# Antibody Fv variants against a Bacteroidota carboxypeptidase regulatory-like domain-containing protein

Target sequence: MRKLILLITLISLLGTVQAQKQGIQGQVFWVSGDQMPILIPEKAITPQQGIVREVYIYNAATLKDATQQDGFFSEIQTTLVAKVLSSADGSFKVKLPEGKYSVFVKEDKGLFANLYDGNGCINCITVKPRKYSWITLAVDYQAAY

Starting Fv, numbered sequentially along each chain: VH: QVQLQESGPGLVKPSETLSLTCTVSGFFVILAHWHWVRQAPGKGLEWLGVIYQNGDTSYNTPFTSRLTISVDTSKNQFSLKLSSVTAADTAVYYCARQREQYLDHWGQGTLVTVSS VL: EIVLTQSPDFQSVTPKEKVTITCRASQSDIYYLHWYQQKPDQSPKLLIKHNSNLLSGIPSRFSGSGSGTDFTLTINSLEAEDAATYYCQQGYNDIWTFGQGTKLEIK

Predicted starting complex, target first:
């Protein structure tokens, strides 16, 4: 009786551990001139518009935590927690603990980001338990809007 | 070119819900943060709220109980609903695109009159 | 909430004059201030971002300066087309605010 209850409890605990897949998932694409990528709902951008880039992921960083010039950042004071290379279609996926992160694309001029939240958090995304949170990274500093 | 166009009823009765839609062309709504700003006749600009790229929202304090901003990605639109309106809600309503911490593209604005 | 107070509220000006509009923030941690021009019956138009950076296509007679709590928009040699209402704006602390506006009219 006791050994069976311990085994059932242990199996339940292992199942809980296996359900702890979480992190950031997304896609990087290039925007220049008047070209817009083609987006299909709940699917990746077409391979022709995705690009291979290094994606740098820091613990959440605000404008107080970084030096910026024209959307290019340097001297980020929060911790770098991951680097990942996007695929040929621009896709990437990174396992991370739950928490808030800033996501940058490595460019020649520095780490590129173009969106802020209301507290000045740079390209911020929250990783929630047991899921991958999606971010779309438009590298658009040469776009002619 | 990025273009934003507000649409919706120009006349709303008191106590009803004001509902507006911003149609975005030349850019995908999922790539930015989107704002609503209003301007009562002869008055200044009043920020209403934002919907972030991830779907989270932030509303100006007086509107937190009445304002809803939402996105329809299939139509490339975002929308505003303001419930329980009064004559004080009569204004020109603008939609706008956020870049960094400023608004670089604005719609033409639409006048909404709240009157019996 | 960060309050932006502009001065003056209204000014009647002669063409070719130098015009100065001020914006004061209630707190010094806003990072950047932005300026918009709104002509009658038009949408606001971004003129200056990040305190002093002119947008492409904005005439060089416009300039911005300031930091901390005190910011200035300057029009060197006003032209008739500059008759408009000018707004400052900040987007810090999840709540965006505009100044109350400064209306410029041509004498």
């Amino acid at each position: 009786m006791r050994k069976l209850i311990l085994l059932i409890t242990l199996i339940s605990l292992l199942g809980t551990v296996q359900a702890q897949k979480q992190g950031i998932q997304g896609q990087v694409f290039w925007v220049s001139g008047d070209q817009m990528p083609i987006l299909i709902p709940e699917k990746a951008i077409t391979p022709q518009q995705g690009i291979v880039r290094e994606v740098y992921i820091y613990n959440a960083a605000t404008l107080k935590d970084a030096t910026q010039q024209d959307g290019f950042f340097s001297e980020i004071q929060t911790t770098l927690v991951a680097k990942v290379l996007s695929s040929a279609d621009g896709s990437f996926k990174v396992k991370l603990p739950e928490g808030k992160y800033s996501v940058f694309v490595k460019e020649d001029k520095g780490l590129f980001a173009n969106l802020y939240d209301g507290n000045g958090c740079i390209n911020c995304i929250t990783v929630k338990p047991r899921k991958y949170s999606w971010i779309t990274l438009a590298v658009d500093y040469q776009a002619a809007y | 070119q990025v273009q934003l166009q507000e649409s919706g009823p120009g006349l709303v009765k008191p106590s009803e819900t004001l509902s507006l839609t911003c149609t975005v062309s030349g850019f995908f709504v999922i790539l930015a943060h989107w704002h609503w700003v209003r301007q009562a006749p002869g008055k200044g600009l009043e920020w209403l709220g934002v919907i972030y790229q991830n779907g989270d929202t932030s509303y100006n304090t007086p509107f937190t109980s009445r304002l809803t901003i939402s996105v329809d990605t299939s139509k490339n639109q975002f929308s505003l609903k303001l419930s329980s309106v009064t004559a004080a809600d009569t204004a020109v309503y603008y939609c706008a695109r956020q870049r960094e911490q400023y608004l670089d593209h604005w719609g033409q604005g639409t006048l909404v009159t709240v009157s019996s | 909430e960060i309050v932006l107070t502009q001065s003056p509220d209204f000014q009647s000006v002669t063409p070719k004059e130098k015009v100065t509009i001020t914006c004061r923030a209630s707190q010094s941690d806003i990072y950047y201030l932005h300026w918009y021009q709104q002509k009658p019956d038009q949408s606001p138009k971004l003129l200056i971002k990040h305190n002093s950076n002119l947008l492409s296509g904005i005439p060089s007679r416009f300039s911005g300066s300031g930091s901390g709590t005190d910011f200035t928009l300057t029009i060197n040699s006003l032209e008739a087309e500059d008759a408009a209402t000018y707004y400052c704006q900040q987007g810090y602390n999840d709540i965006w605010t505009f100044g109350q506006g400064t209306k410029l009219e041509i004498k």

None of these antibodies has been made or assayed; all structures and binding effects are predictions.

## 1. VH Y52L / VL D94L

The candidate VH Y52L/VL D94L underperforms the starting Fv in silico. In that parent, VH Y52 rests against target D117, and both replaced residues hydrogen-bond to the backbone of target G118. The candidate cannot be placed reliably on the target. Losing the tyrosine's hydrogen bond may matter, but neither swap is isolated.

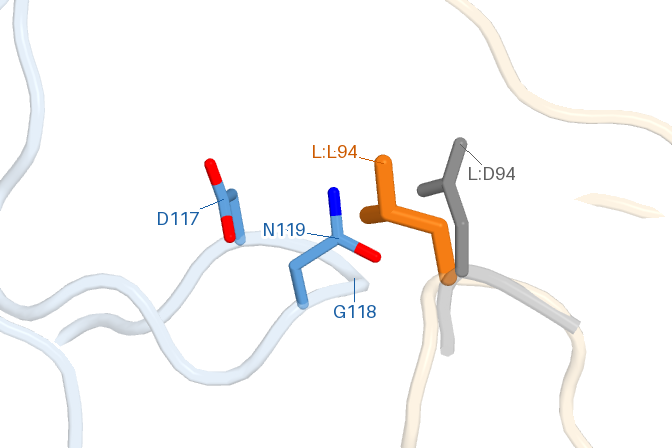
VL D94L overlaid on the parent's pose, with the old side chain gray, the new one orange and target D117, G118 and N119 blue. In every panel, a dashed line is a polar contact in that particular model; only those that persist from model to model count as bonds in the text.

## 2. VL Y31F

VL Y31F leaves predicted binding about level. The tyrosine lies against target L63 and K64, whereas phenylalanine holds no consistent contact. Those contacts seem to contribute little in this parent, which stays.

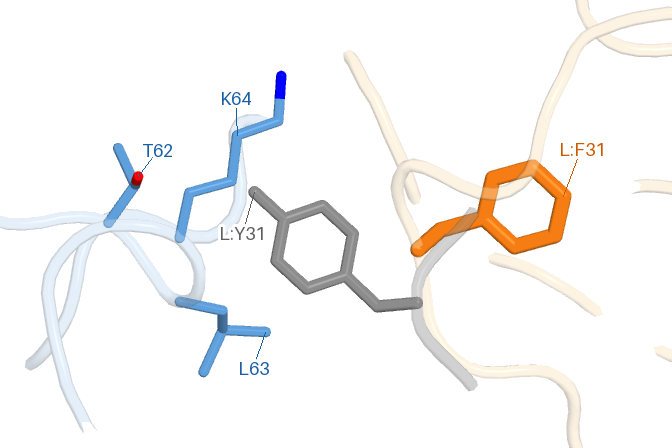
VL Y31F beside target T62, L63 and K64.

## 3. VL D29P

VL D29P is predicted to diminish binding. The aspartate only grazes target K64, and the candidate has no dependable bound model. Proline restricts the backbone, so it may distort CDR-L1.

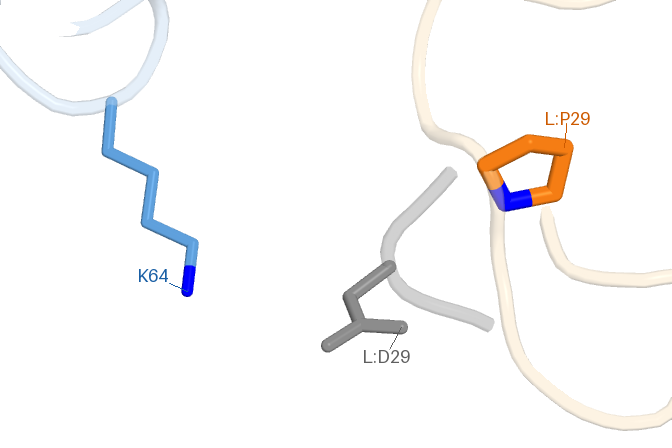
VL D29P overlaid on the parent's pose, near target K64.

## 4. VH F28L

VH F28L outperforms in silico and becomes the parent. In CDR-H1, phenylalanine covers target M36, P37, I38 and L39, while leucine meets target I45 instead. A smaller, still hydrophobic side chain may fit this part of the target more comfortably.

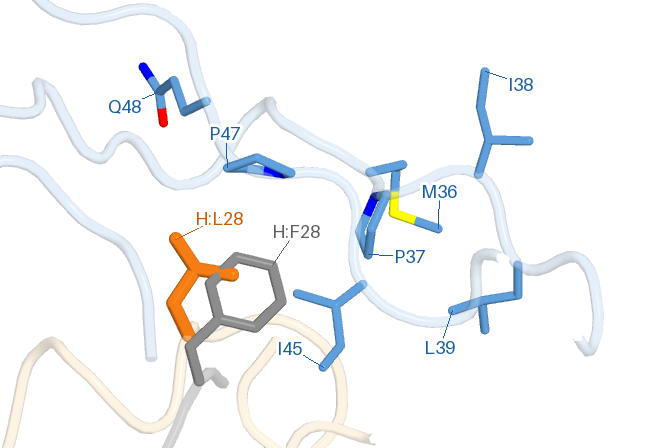
VH F28L with target M36 to L39, I45 and Q48.

## 5. VH L31I

With VH L31I, the candidate underperforms in silico. Both isomers touch target F29, T136 and A138, and VH L28 even gains target M36 and L39, so the contacts do not explain the decline. Branching next to the backbone may suit this strand surface poorly.

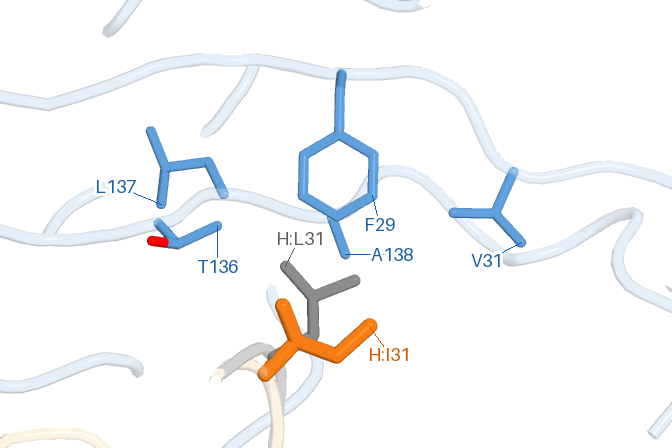
VH L31I against target F29, T136 and A138.

## 6. VH L28D

The swap VH L28D is predicted to diminish binding. Leucine's contact with target I45 gives way to aspartate lying against target Q48. Trading a hydrophobic contact for a charge with no salt-bridge partner is a plausible cost.

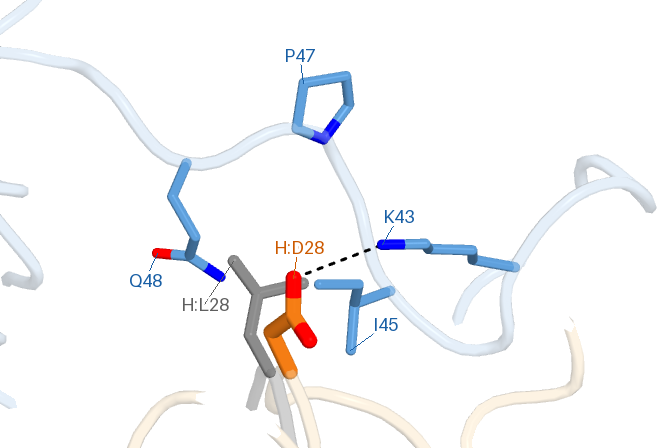
VH L28D near target I45, P47 and Q48.

## 7. VH L28I / VL N93T

VH L28I/VL N93T roughly matches the parent in silico and is not kept. Isoleucine reaches target M36, P37 and L39 instead of I45, while VL position 93 loses its backbone hydrogen bond to target G118.

The Fv also shifts: VH F27 gains target M36 and VH Y52 gains target D117 and G118, but VH Q53 stops packing against target T136 and VL D94 loses its bond to target G118. Gains and losses may cancel.

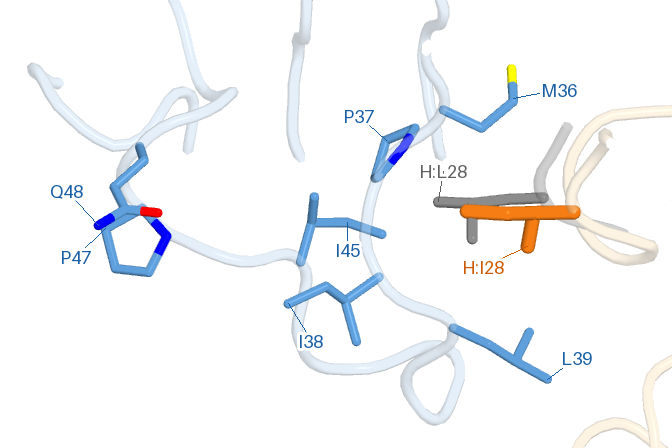
VH L28I with target M36, P37, L39 and I45.

## 8. VH Q98H / VL Y92K

Together, VH Q98H/VL Y92K are predicted to boost binding, and both carry forward. In CDR-H3, histidine keeps glutamine's hydrogen bond to the target Y116 backbone. In CDR-L3, lysine only brushes target G118, as tyrosine does in the parent.

The gains lie elsewhere: the VH G26 backbone bonds to target Q48, and VL Y31 meets target N119. The benefit may be indirect, and neither swap can be credited alone.

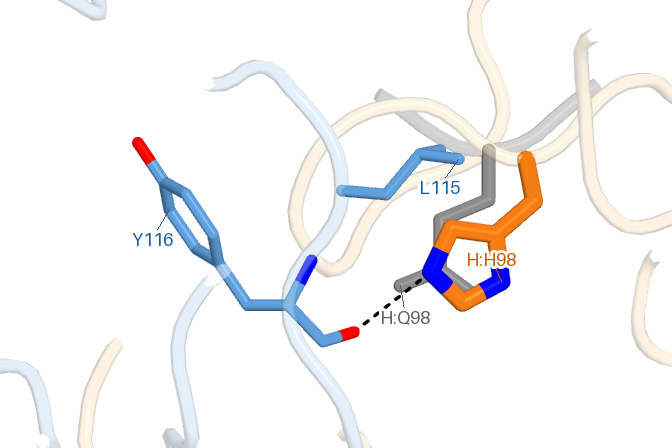
VH Q98H beside target L115 and Y116.

## 9. VL Y31K/Y32R

VL Y31K/Y32R underperforms the new parent in silico. VL Y31 spans target L63, K64, N119 and G120 and bonds to the N119 backbone; lysine merely skims K64. Arginine retains VL Y32's contact with target L63 and adds a hydrogen bond to target Q68.

Farther away, VH L28 loses its backbone bond to target Q48, and VH Q53 its packing against target T136. Lost aromatic surface or added positive charge near target K64 could be responsible.

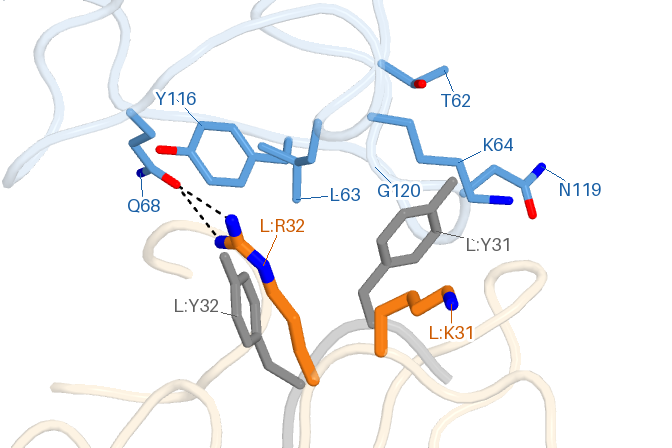
VL Y31K/Y32R with target L63, K64, Q68 and N119.

## 10. VH Q53P / VL G91D

Predicted binding changes little with VH Q53P/VL G91D, so the parent stands. Proline gives up glutamine's packing and hydrogen bond at target T136, but the VH I30 backbone now bonds to that threonine, perhaps compensating. Aspartate lightly touches target Y116, D117 and G118, where glycine brushes only G118.

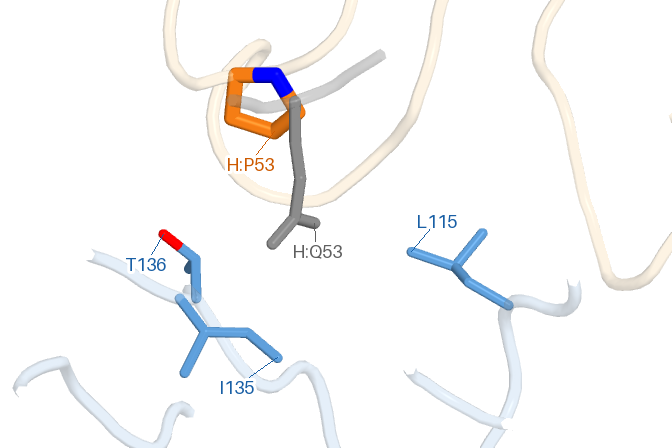
VH Q53P near target L115, I135 and T136.

## 11. VH S58N

VH S58N is about neutral in silico and is set aside. Neither side chain at this CDR-H2 position holds a lasting target contact. A new hydrogen bond from VH E100 to target Y116 brings no evident advantage.

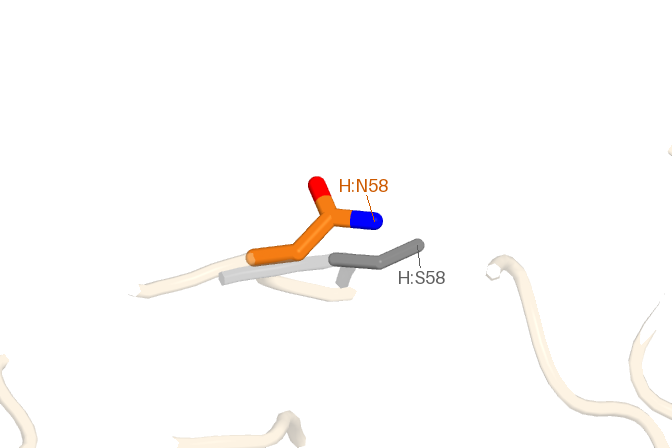
VH S58N, with no target residue close enough to draw.

## 12. VH I30F / VL G91Y

The pair VH I30F/VL G91Y is predicted to diminish binding. Phenylalanine keeps isoleucine's partners, target F29 and T136. Tyrosine replaces glycine's faint contact with packing against target D117 and G118 and a bond to the G118 backbone.

However, hydrogen bonds disappear between VH L28 and target Q48 and between VH Q101 and target D117. Either ring may nudge the loops out of position.

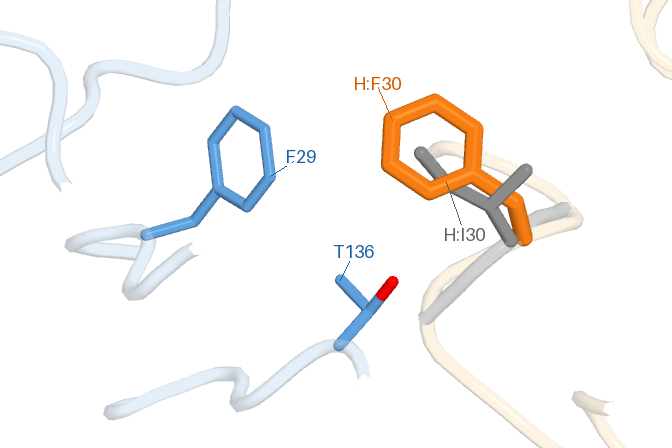
VH I30F against target F29 and T136.

## 13. VH E100Q

VH E100Q performs on a par with the parent in silico and is not adopted. Glutamine preserves the backbone bond to target N114 and the packing against target Y116, adding N114 packing and a Y116 backbone bond. VL K49 also gains a salt bridge to target D70. The glutamate's charge appears dispensable.

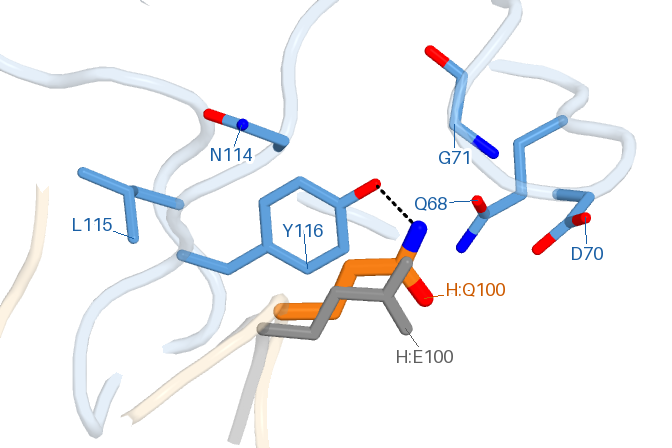
VH E100Q with target D70, N114 and Y116.

## 14. VH L31V

VH L31V underperforms in silico. Valine still touches target F29, T136 and A138 but lacks leucine's contact with target Q48. The backbones of VH G26 and L28 lose their bonds to that glutamine, and VH I30 leaves target T136. Like isoleucine, valine branches at the beta carbon, suggesting that leucine's shape matters here.

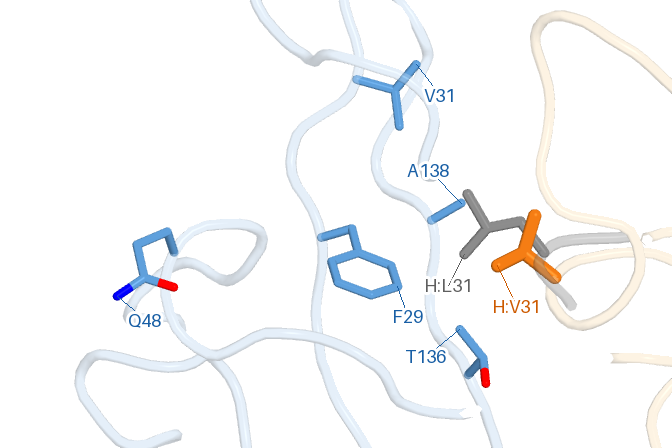
VH L31V among target F29, Q48, T136 and A138.

## 15. VL G91N

VL G91N is predicted to boost binding and joins the parent. Glycine grazes target G118, and asparagine only skims target D117 and G118, but the nearby VL N93 backbone gains a hydrogen bond to target N119. The swap may settle CDR-L3 against this target loop.

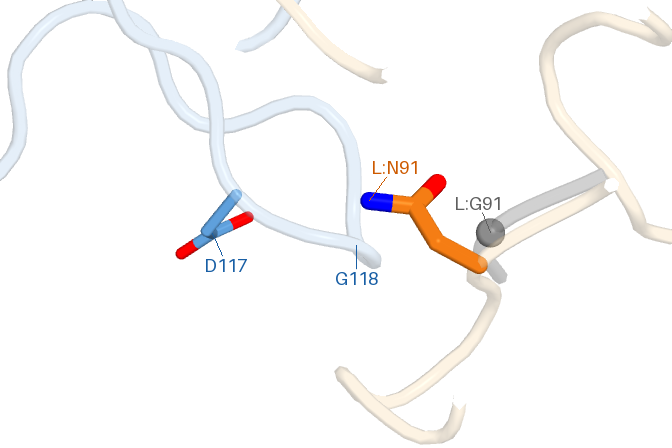
VL G91N beside target D117 and G118.

## 16. VH F27P

With VH F27P, predicted binding holds about steady, and the parent is retained. Both residues lie against target Y145, so an aromatic ring seems unnecessary. New backbone bonds from VH G26 to target A44 and T46 yield no clear gain.

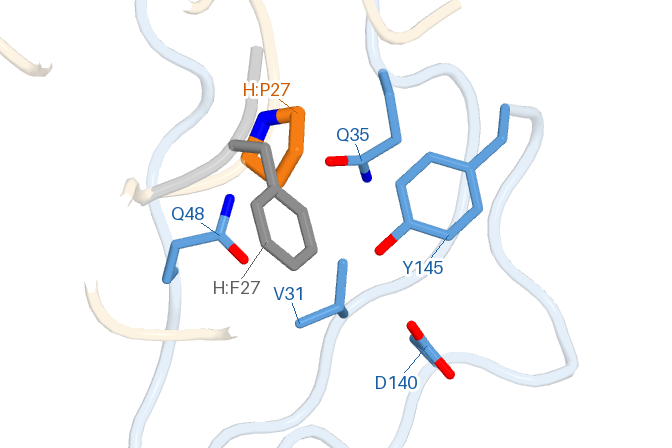
VH F27P near target Q48, D140 and Y145.

## The resulting Fv

The overall best is candidate 15, carrying VH F28L/Q98H and VL G91N/Y92K. It far outperforms the starting Fv in silico, and its interface is modelled with confidence.

Final sequence: VH: QVQLQESGPGLVKPSETLSLTCTVSGFLVILAHWHWVRQAPGKGLEWLGVIYQNGDTSYNTPFTSRLTISVDTSKNQFSLKLSSVTAADTAVYYCARHREQYLDHWGQGTLVTVSS VL: EIVLTQSPDFQSVTPKEKVTITCRASQSDIYYLHWYQQKPDQSPKLLIKHNSNLLSGIPSRFSGSGSGTDFTLTINSLEAEDAATYYCQQNKNDIWTFGQGTKLEIK

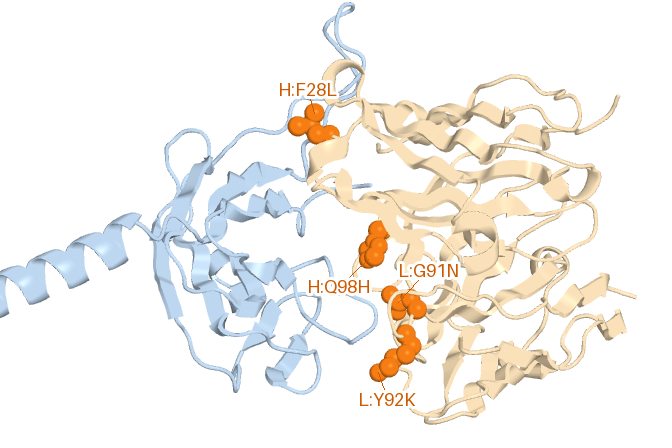
The whole final complex, with the target pale blue, the Fv pale orange and side chains that differ from the start as orange spheres.

## What this target wants from a binder

In CDR-H1, the predictions favor aliphatic side chains of particular shapes. VH 31 prefers leucine against target F29, Q48 and A138. At VH 28, whose backbone bonds to target Q48, leucine is preferred to phenylalanine or aspartate, and isoleucine is tolerated in a paired swap.

Along the target loop from N114 to G120, they favor hydrogen bonds to the backbone, supplied by VH H98, E100 and Q101 and VL Y31, N93 and D94. Asparagine is preferred to glycine at VL 91, while VH H98 and VL K92 are supported only as a pair.

Around these sites, the model places VL Y31 and Y32 against target L63, VH R99 in a salt bridge with target D140, and VH V2, F27, R97 and H105 around target Y145. Most of these positions are never varied, so their preferences remain open.

The predictions disfavor beta branching at VH 31, aspartate at VH 28 and proline at VL 29. They also disfavor three combinations: basic residues at VL 31 and 32, leucines at VH 52 and VL 94, and aromatics at VH 30 and VL 91. Extra contacts alone are an unreliable guide to predicted binding.